Engineer: This site mixes charged side chains with small greasy ones and glycine-rich loops, so a binder has to satisfy polar groups while fitting against carbon. The target is an HK97 gp10 family phage protein, possibly just one domain of it, and the binder is a nanobody.

Target: MKEPTGKNEFQAVAKAGFGNFVKAVVDIKQGIMAVGGELHADEEALLVEREGSSRENTWGVNLYTEKSGDEFIEFDSMVNIKPAFGNRSRGIESPAIREQIKAIVRRLVKP

Starting nanobody: QVQLQESGGGLVQPGGSLRLSCAASGTGPRLPSMGWYRQAPGKERELVASIIGRNKIIYAESVEGRFTISRDNVKNTLYLQMNSLKPEDTAMYYCRDIILGSWGQGTQVTVSS

Folding the sequences together gives this model.
């Protein structure tokens, strides 16, 4: 996803899937994301294989489509466990990376 | 890079049928979630039908029972069978890779008496 997309579209995908959220993987270098897959791993694989992303730049999040502000993004995924790149948990340990993700998501998700 | 190519649009009388195709080209894994969207003149683009993951199918209420979305995973092709077409179905129809957000160029469907 490279272009801003309406929030209602994510809400429709969430309703079909997990109900109130969608899974997303953000590439912080290219400023793009993959959204609405069944697994963060599948979304990351699509970014790597079809968009040229590197795993050091890809981060998994959950987007709670009915929420706003700081509650919209949950920084939680198994794909974030990558000790070789300085992250040892499901969370996103770097505040700088979290802020980059917030900026990209705000640009790509229209209210 | 994924490229999406739609085909099968055209002019049809009310009550007629069309089958739209969307070929997904490029290297890499099969696209797990795809959909058909449409845009009538002066209106916003809207979801018509989608396949999310392996088997979850969504239809817009206005097309349910008349349109059928399907996918050929070997050919990496998405289809939309449109039956009982109405003038209100007149629009540019777009194929979309929902996960990556890529769009095709669109195929025009015109339903007129």
């Amino acid at each position: 996803m490279k272009e801003p997309t309406g929030k209602n579209e994510f809400q429709a995908v969430a309703k079909a899937g997990f109900g109130n959220f969608v899974k997303a993987v953000v590439d912080i270098k290219q400023g793009i994301m993959a959204v609405g897959g069944e697994l963060h791993a599948d979304e990351e694989a699509l970014l790597v294989e079809r968009e040229g992303s590197s795993r050091e730049n890809t981060w998994g999040v959950n987007l709670y489509t009915e929420k706003s502000g700081d509650e919209f993004i949950e920084f939680d995924s198994m794909v974030n466990i990558k000790p070789a790149f300085g992250n040892r948990s499901r969370g996103i340990e770097s505040p700088a990376i979290r802020e980059q993700i917030k900026a990209i998501v705000r640009r790509l998700v229209k209210p | 890079q994924v490229q999406l190519q739609e085909s099968g649009g055209g002019l049809v009388q009310p009550g007629g049928s069309l089958r739209l195709s969307c070929a997904a080209s490029g290297t890499g894994p099969r696209l797990p979630s795809m959909g058909w969207y449409r845009q009538a003149p002066g209106k916003e683009r809207e979801l018509v039908a989608s396949i999310i993951g392996r088997n979850k199918i969504i239809y817009a209420e206005s097309v349910e029972g008349r349109f059928t979305i399907s996918r050929d995973n070997v050919k990496n092709t998405l289809y939309l069978q449109m039956n009982s077409l109405k003038p209100e179905d007149t629009a540019m129809y777009y194929c979309r890779d929902i996960i990556l957000g890529s769009w095709g160029q669109g195929t025009q469907v015109t339903v007129s008496s």

Analyst: All the structures and binding effects here are computed, and none is measured. Numbering runs sequentially along each chain, without an antibody scheme. Each design is compared with the incumbent, the best so far.

Engineer: The binder's Arg96, in CDR3, forms a salt bridge with the target's Glu9. Judge the R96T design: does binding drop?

Analyst: Yes, predicted binding drops steeply, and no reliable complex emerges. Threonine is short and uncharged, so it presumably cannot replace the pairing with that helical glutamate.

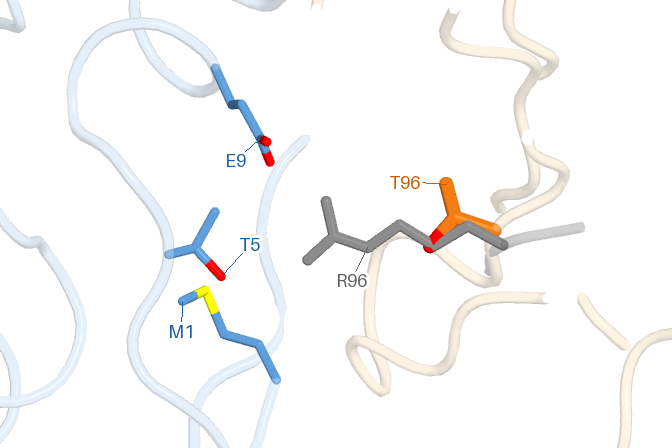
R96T near the target's Met1, Thr5 and Glu9, with the old side chain gray, the new one orange and target residues blue. The close-ups each come from a single predicted structure, whose polar contacts are dashed; a bond that most other predictions lack is treated as absent in the text.

Engineer: In CDR1, Gly28 hydrogen-bonds through its backbone to the target's Arg50. What's the verdict on G28S?

Analyst: Neutral. Predicted binding is about unchanged, so the incumbent stays. Ser28 instead hydrogen-bonds to and rests against the target's Glu49. The target's Arg50 gains a hydrogen bond from the binder's Arg30 backbone and a salt bridge with its Asp97, but loses contact with its Leu31. The exchanges seem to cancel.

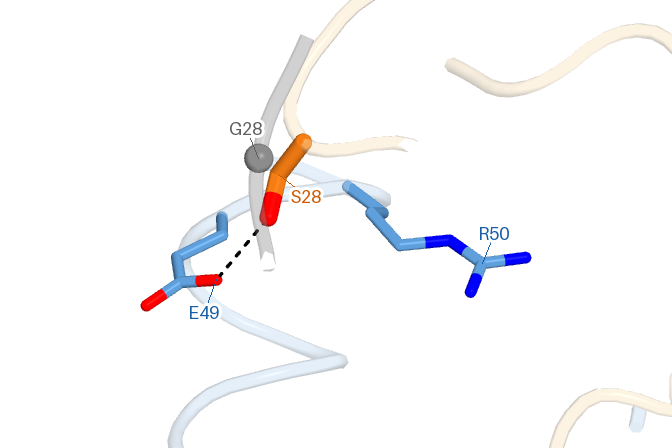
G28S beside the target's Glu49 and Arg50.

Engineer: Ile99 in CDR3 lies against the target's Ala34, Val35, Gly36, Gly37 and Leu46, with a backbone-to-backbone hydrogen bond to Val35. With I99V, would the binder lose grip?

Analyst: Yes, its predicted grip loosens, and its placement becomes uncertain. Valine is only one carbon smaller, which suggests that this hydrophobic patch needs a close fit.

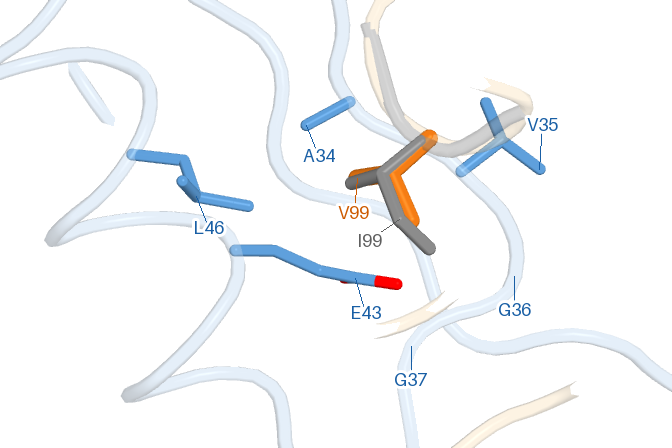
I99V with the target's Ala34 through Gly37, Glu43 and Leu46.

Engineer: Arg30 in CDR1 only grazes the target's Arg50. Would R30S help or hurt?

Analyst: Help, according to the prediction, and this design becomes the incumbent. Ser30 just brushes the target's Leu46 and Arg50, so new contacts don't explain the gain. A small polar residue may suit the loop while removing a positive charge near Arg50.

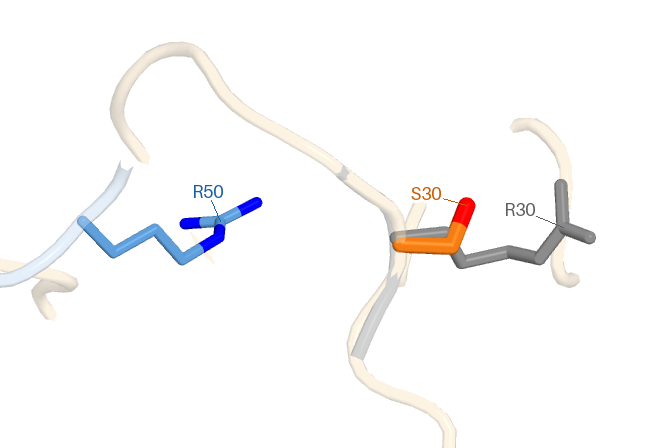
R30S near the target's Arg50.

Engineer: Gly101 in CDR3 has only glancing contact with the target's Met1. I'm worried G101N might wreck binding. Should I be?

Analyst: Yes, binding is predicted to worsen greatly, with no dependable docking. Glycine may be needed for its small size or for backbone angles that other residues adopt less easily.

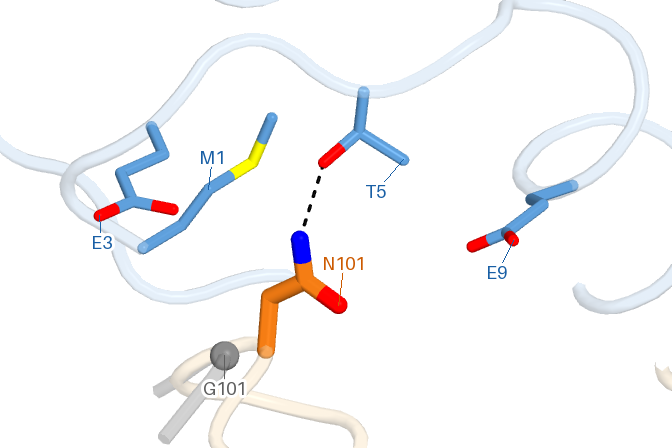
G101N near the target's Met1, Glu3, Thr5 and Glu9.

Engineer: Back to the binder's Ile99, seated between the target's Val35 strand and Leu46. Does I99Y make a weaker binder?

Analyst: Yes, much weaker in the prediction, and the complex is left unresolved. With both valine and tyrosine falling short, isoleucine's particular shape probably matters more than hydrophobic bulk.

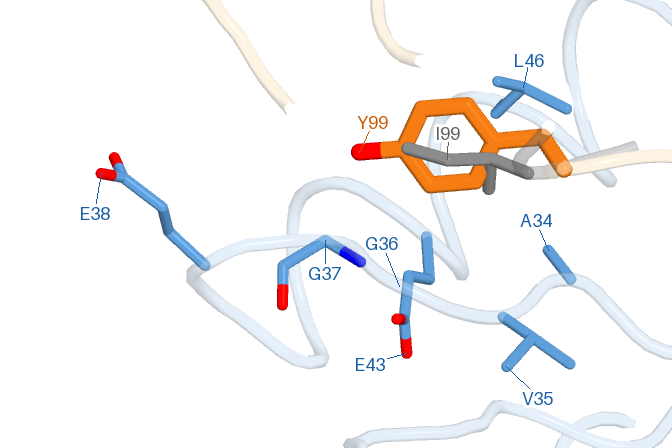
I99Y with the target's Ala34 through Glu38, Glu43 and Leu46.

Engineer: Judge R96F, which replaces the binder's salt-bridge partner for the target's Glu9. Does binding drop?

Analyst: Yes, computed binding falls sharply, and no trustworthy pose remains. Phenylalanine offers bulk without charge, so size alone apparently cannot stand in for arginine.

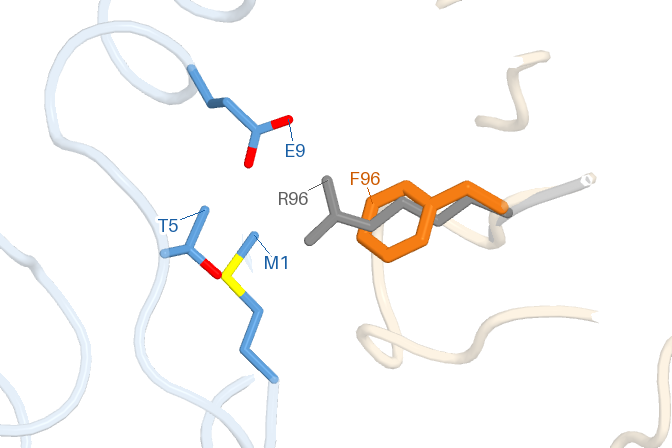
R96F laid onto the earlier design's pose, near the target's Met1, Thr5 and Glu9.

Engineer: The incumbent's Ser30 skims the target's Leu46 and Arg50. What's the verdict on S30M?

Analyst: Unfavourable, with weaker predicted binding. Met30 finds no lasting target contact, and the binder's Gly28 loses its backbone hydrogen bond to Arg50. Serine beats both methionine and arginine, so long side chains may unsettle this loop regardless of charge.

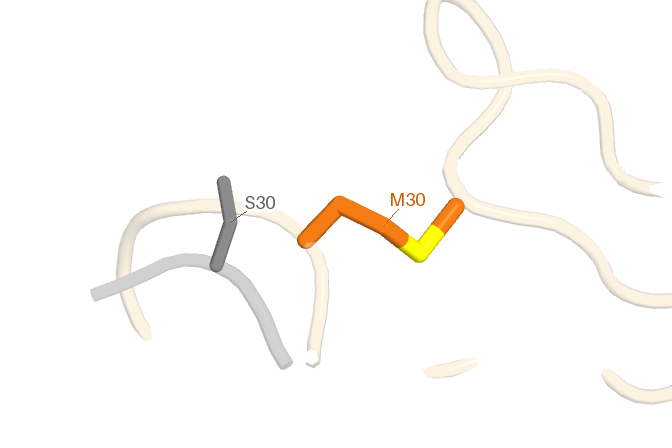
S30M, with no target residue close enough to be drawn.

Engineer: With N in place of the binder's Arg96, that is R96N, the bridge to the target's Glu9 is again in question. Would it lose grip?

Analyst: Yes, the modelled grip loosens drastically, with no convincing arrangement of the chains. Asparagine can donate hydrogen bonds, but is short and neutral. Like threonine and phenylalanine, it points to a need for positive charge with reach.

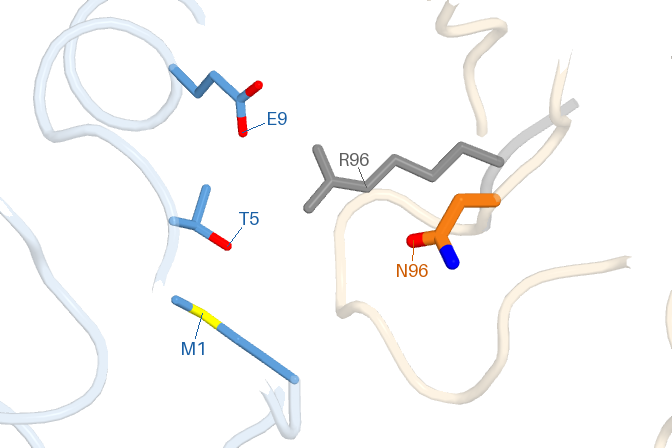
R96N near the target's Met1, Thr5 and Glu9.

Engineer: The binder's Gly28 has that backbone bond to the target's Arg50. Would G28R help or hurt?

Analyst: Hurt, the prediction says. Arg28 keeps the bond and adds packing and a salt bridge with the target's Glu49, while the binder's Asp97 pairs with Arg50. But the binder's Gln1 loses its backbone bond to Arg50, and its Pro29 lifts off Leu46 and Glu49. Exposed salt bridges often pay little, and these apparently fail to cover the losses.

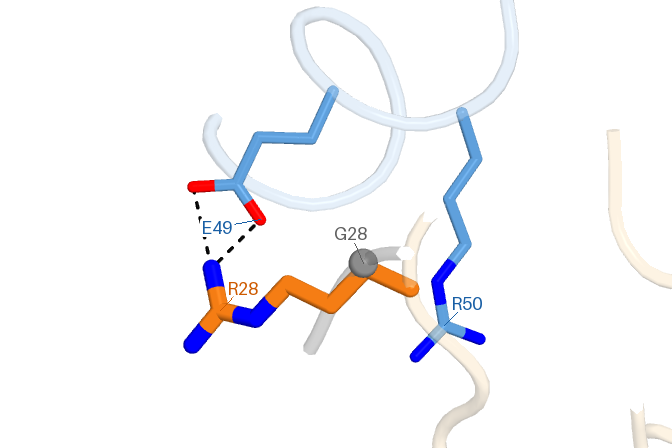
G28R beside the target's Glu49 and Arg50.

Engineer: Pro32 in CDR1 rests on the target's Leu46. I'm worried P32S might wreck binding. Should I be?

Analyst: Yes, expected binding is far worse, and the binder has no clear position. Serine gives up both the nonpolar ring and its restraint on the backbone, and either could matter.

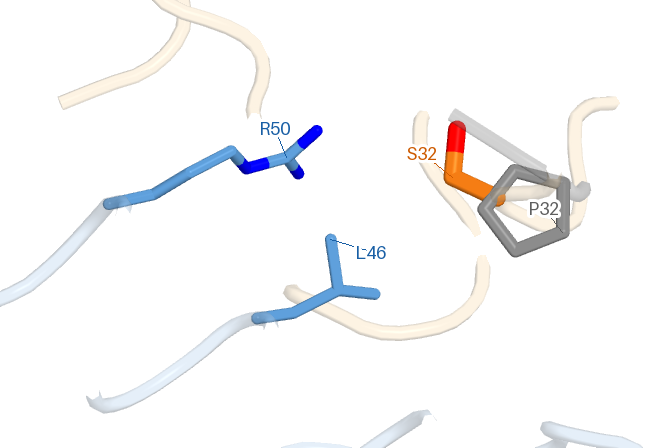
P32S near the target's Leu46 and Arg50.

Engineer: Does G28P, at the glycine whose backbone bonds to the target's Arg50, make a weaker binder?

Analyst: Yes, predicted to be far weaker, without a credible docked structure. Proline restricts the backbone and has no amide hydrogen. This position seems to accept a small, adaptable residue like serine, but copes poorly with bulk and worse with rigidity.

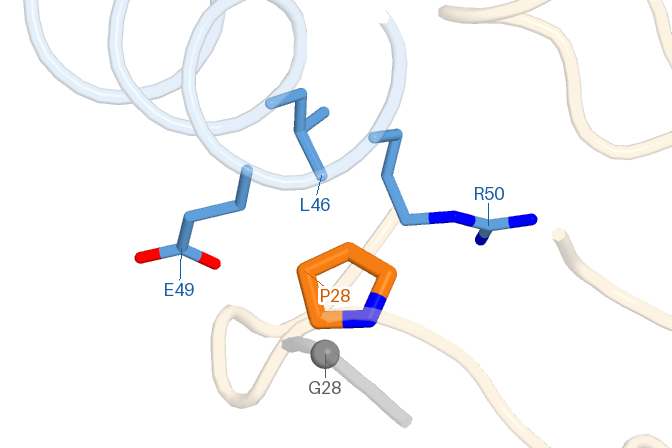
G28P near the target's Leu46, Glu49 and Arg50.

Engineer: Judge P32Y, replacing the binder's proline against the target's Leu46. Does binding drop?

Analyst: Yes, it plunges in the prediction, and the pose is uncertain. Neither a small polar residue nor a large aromatic serves, so proline's compact, rigid shape is probably what counts.

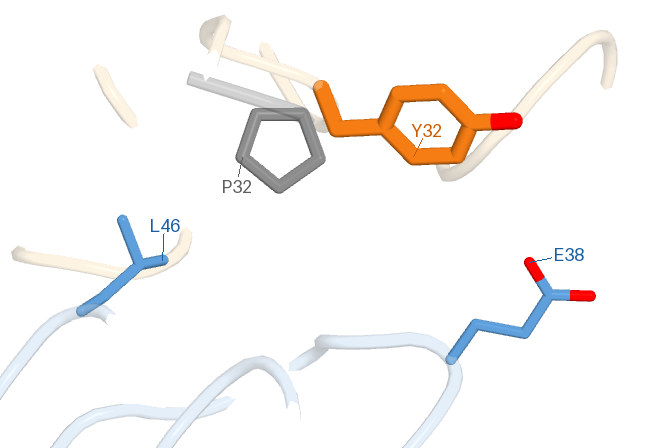
P32Y near the target's Glu38 and Leu46.

Engineer: What's the verdict on G101Q, where the binder's glycine just grazes the target's Met1?

Analyst: Strongly unfavourable, with much weaker predicted binding and no settled complex. Lengthening the amide side chain is no remedy, which fits a shortage of room or a backbone constraint.

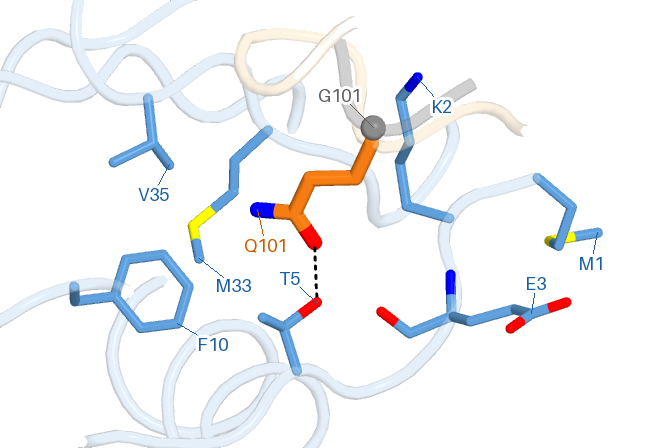
G101Q among the target's Met1, Lys2, Glu3, Thr5, Phe10, Met33 and Val35.

Engineer: G101L puts a hydrophobic residue at that same light contact with the target's Met1. Would the binder lose grip?

Analyst: Yes, its computed grip loosens severely, again without a reliable pose. Polar and nonpolar replacements both suffer, so having a sizeable side chain at all looks like the problem.

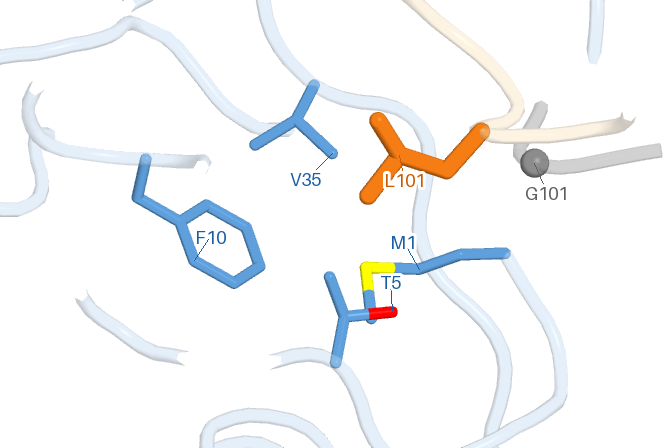
G101L near the target's Met1, Thr5, Phe10 and Val35.

Engineer: Pro29 in CDR1 lies against the target's Leu46 and Glu49, and its backbone hydrogen-bonds to Arg50. Would P29Y help or hurt?

Analyst: Hurt, by the prediction, and the docking becomes doubtful. Proline may hold CDR1 in a shape that fits this helix, which tyrosine would not enforce.

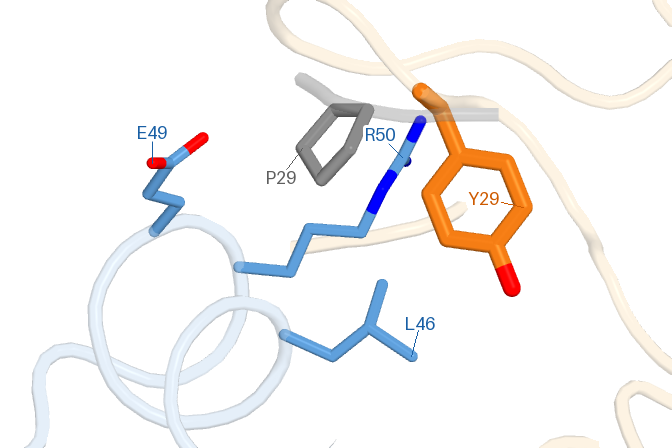
P29Y laid onto the earlier design's pose, near the target's Leu46, Glu49 and Arg50.

Engineer: Ser102 in CDR3 makes only faint contact with the target's Glu51. I'm worried S102G might wreck binding. Should I be?

Analyst: Yes, binding is predicted to deteriorate badly, and no firm pose appears. So slight a contact doesn't explain that. A second consecutive glycine might leave CDR3 too floppy.

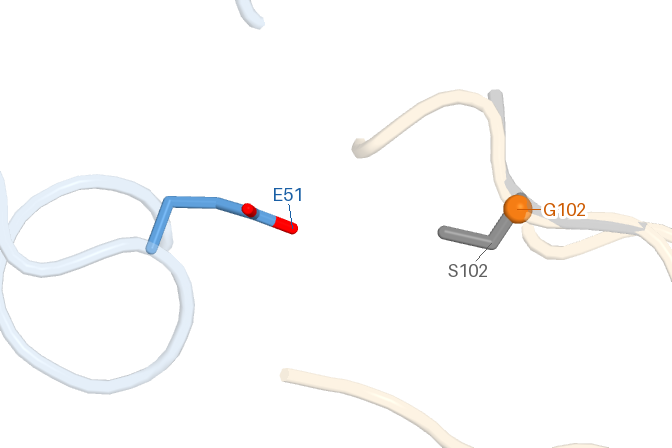
S102G laid onto the earlier design's pose, near the target's Glu51.

Engineer: Gly53 in CDR2 hardly reaches the target's Glu38. Does G53H make a weaker binder?

Analyst: No, a much stronger one in the prediction, and it becomes the incumbent, keeping R30S. His53 nestles against the target's Phe18, Gly37 and Glu38 and hydrogen-bonds to the backbone of Gly36 and Gly37. The binder's Pro29 also gains contact with the target's Ala45. Those target glycines leave their backbone accessible, which likely suits a flat ring that can both pack and hydrogen-bond.

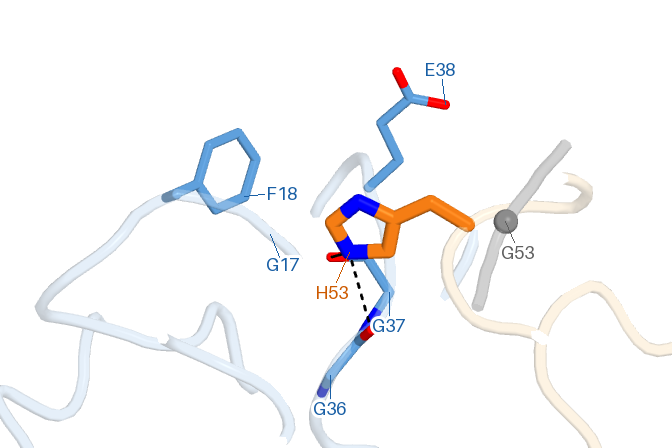
G53H with the target's Gly17, Phe18, Gly36, Gly37 and Glu38.

Engineer: Ile58 in CDR2 sits against the target's Ala16. Judge I58V: does binding drop?

Analyst: No, predicted binding climbs, so this substitution is kept too. Val58 only brushes Ala16, but the binder's Ile52 now packs against that alanine, and its His53 reaches the target's Gly17. Trimming one side chain seems to let its neighbours settle closer.

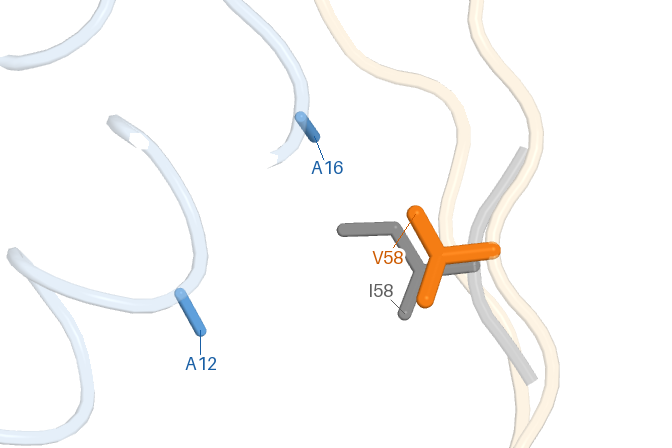
I58V near the target's Ala12 and Ala16.

Engineer: Which design is best overall?

Analyst: R30S/G53H/I58V, which is predicted to bind far better than the starting nanobody and has a confidently modelled interface.

Its sequence: QVQLQESGGGLVQPGGSLRLSCAASGTGPSLPSMGWYRQAPGKERELVASIIHRNKIVYAESVEGRFTISRDNVKNTLYLQMNSLKPEDTAMYYCRDIILGSWGQGTQVTVSS

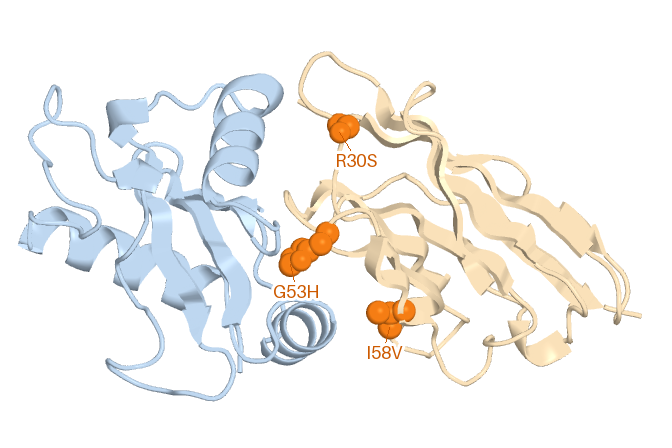
The whole final complex, with the target pale blue, the binder pale orange and the side chains that differ from the start as orange spheres.

Engineer: So what does this target want from a binder?

Analyst: In CDR3, the predictions favor a long, positive Arg96 for the target's Glu9, and Ile99 fitted against its Val35 strand and Leu46. The binder's Leu100 adds packing and a backbone bond to the target's Met1, though no substitution probes it. In CDR1, they favor prolines at 29 and 32 against the Leu46 helix, with small residues at 28 and 30, while the target's Arg50 is held largely by bonds to the binder's backbone. In CDR2, they favor histidine at 53 to engage the target's Gly36 and Gly37 backbone, and valine at 58, which seems to let Ile52 reach the target's Ala16.

They argue against neutralizing the binder's Arg96, resizing Ile99, replacing either proline, or buying a salt bridge at 28 at the cost of existing packing. Gly101 and Ser102 are also best left alone: they scarcely meet the target, yet every substitution tried there is predicted to be very costly.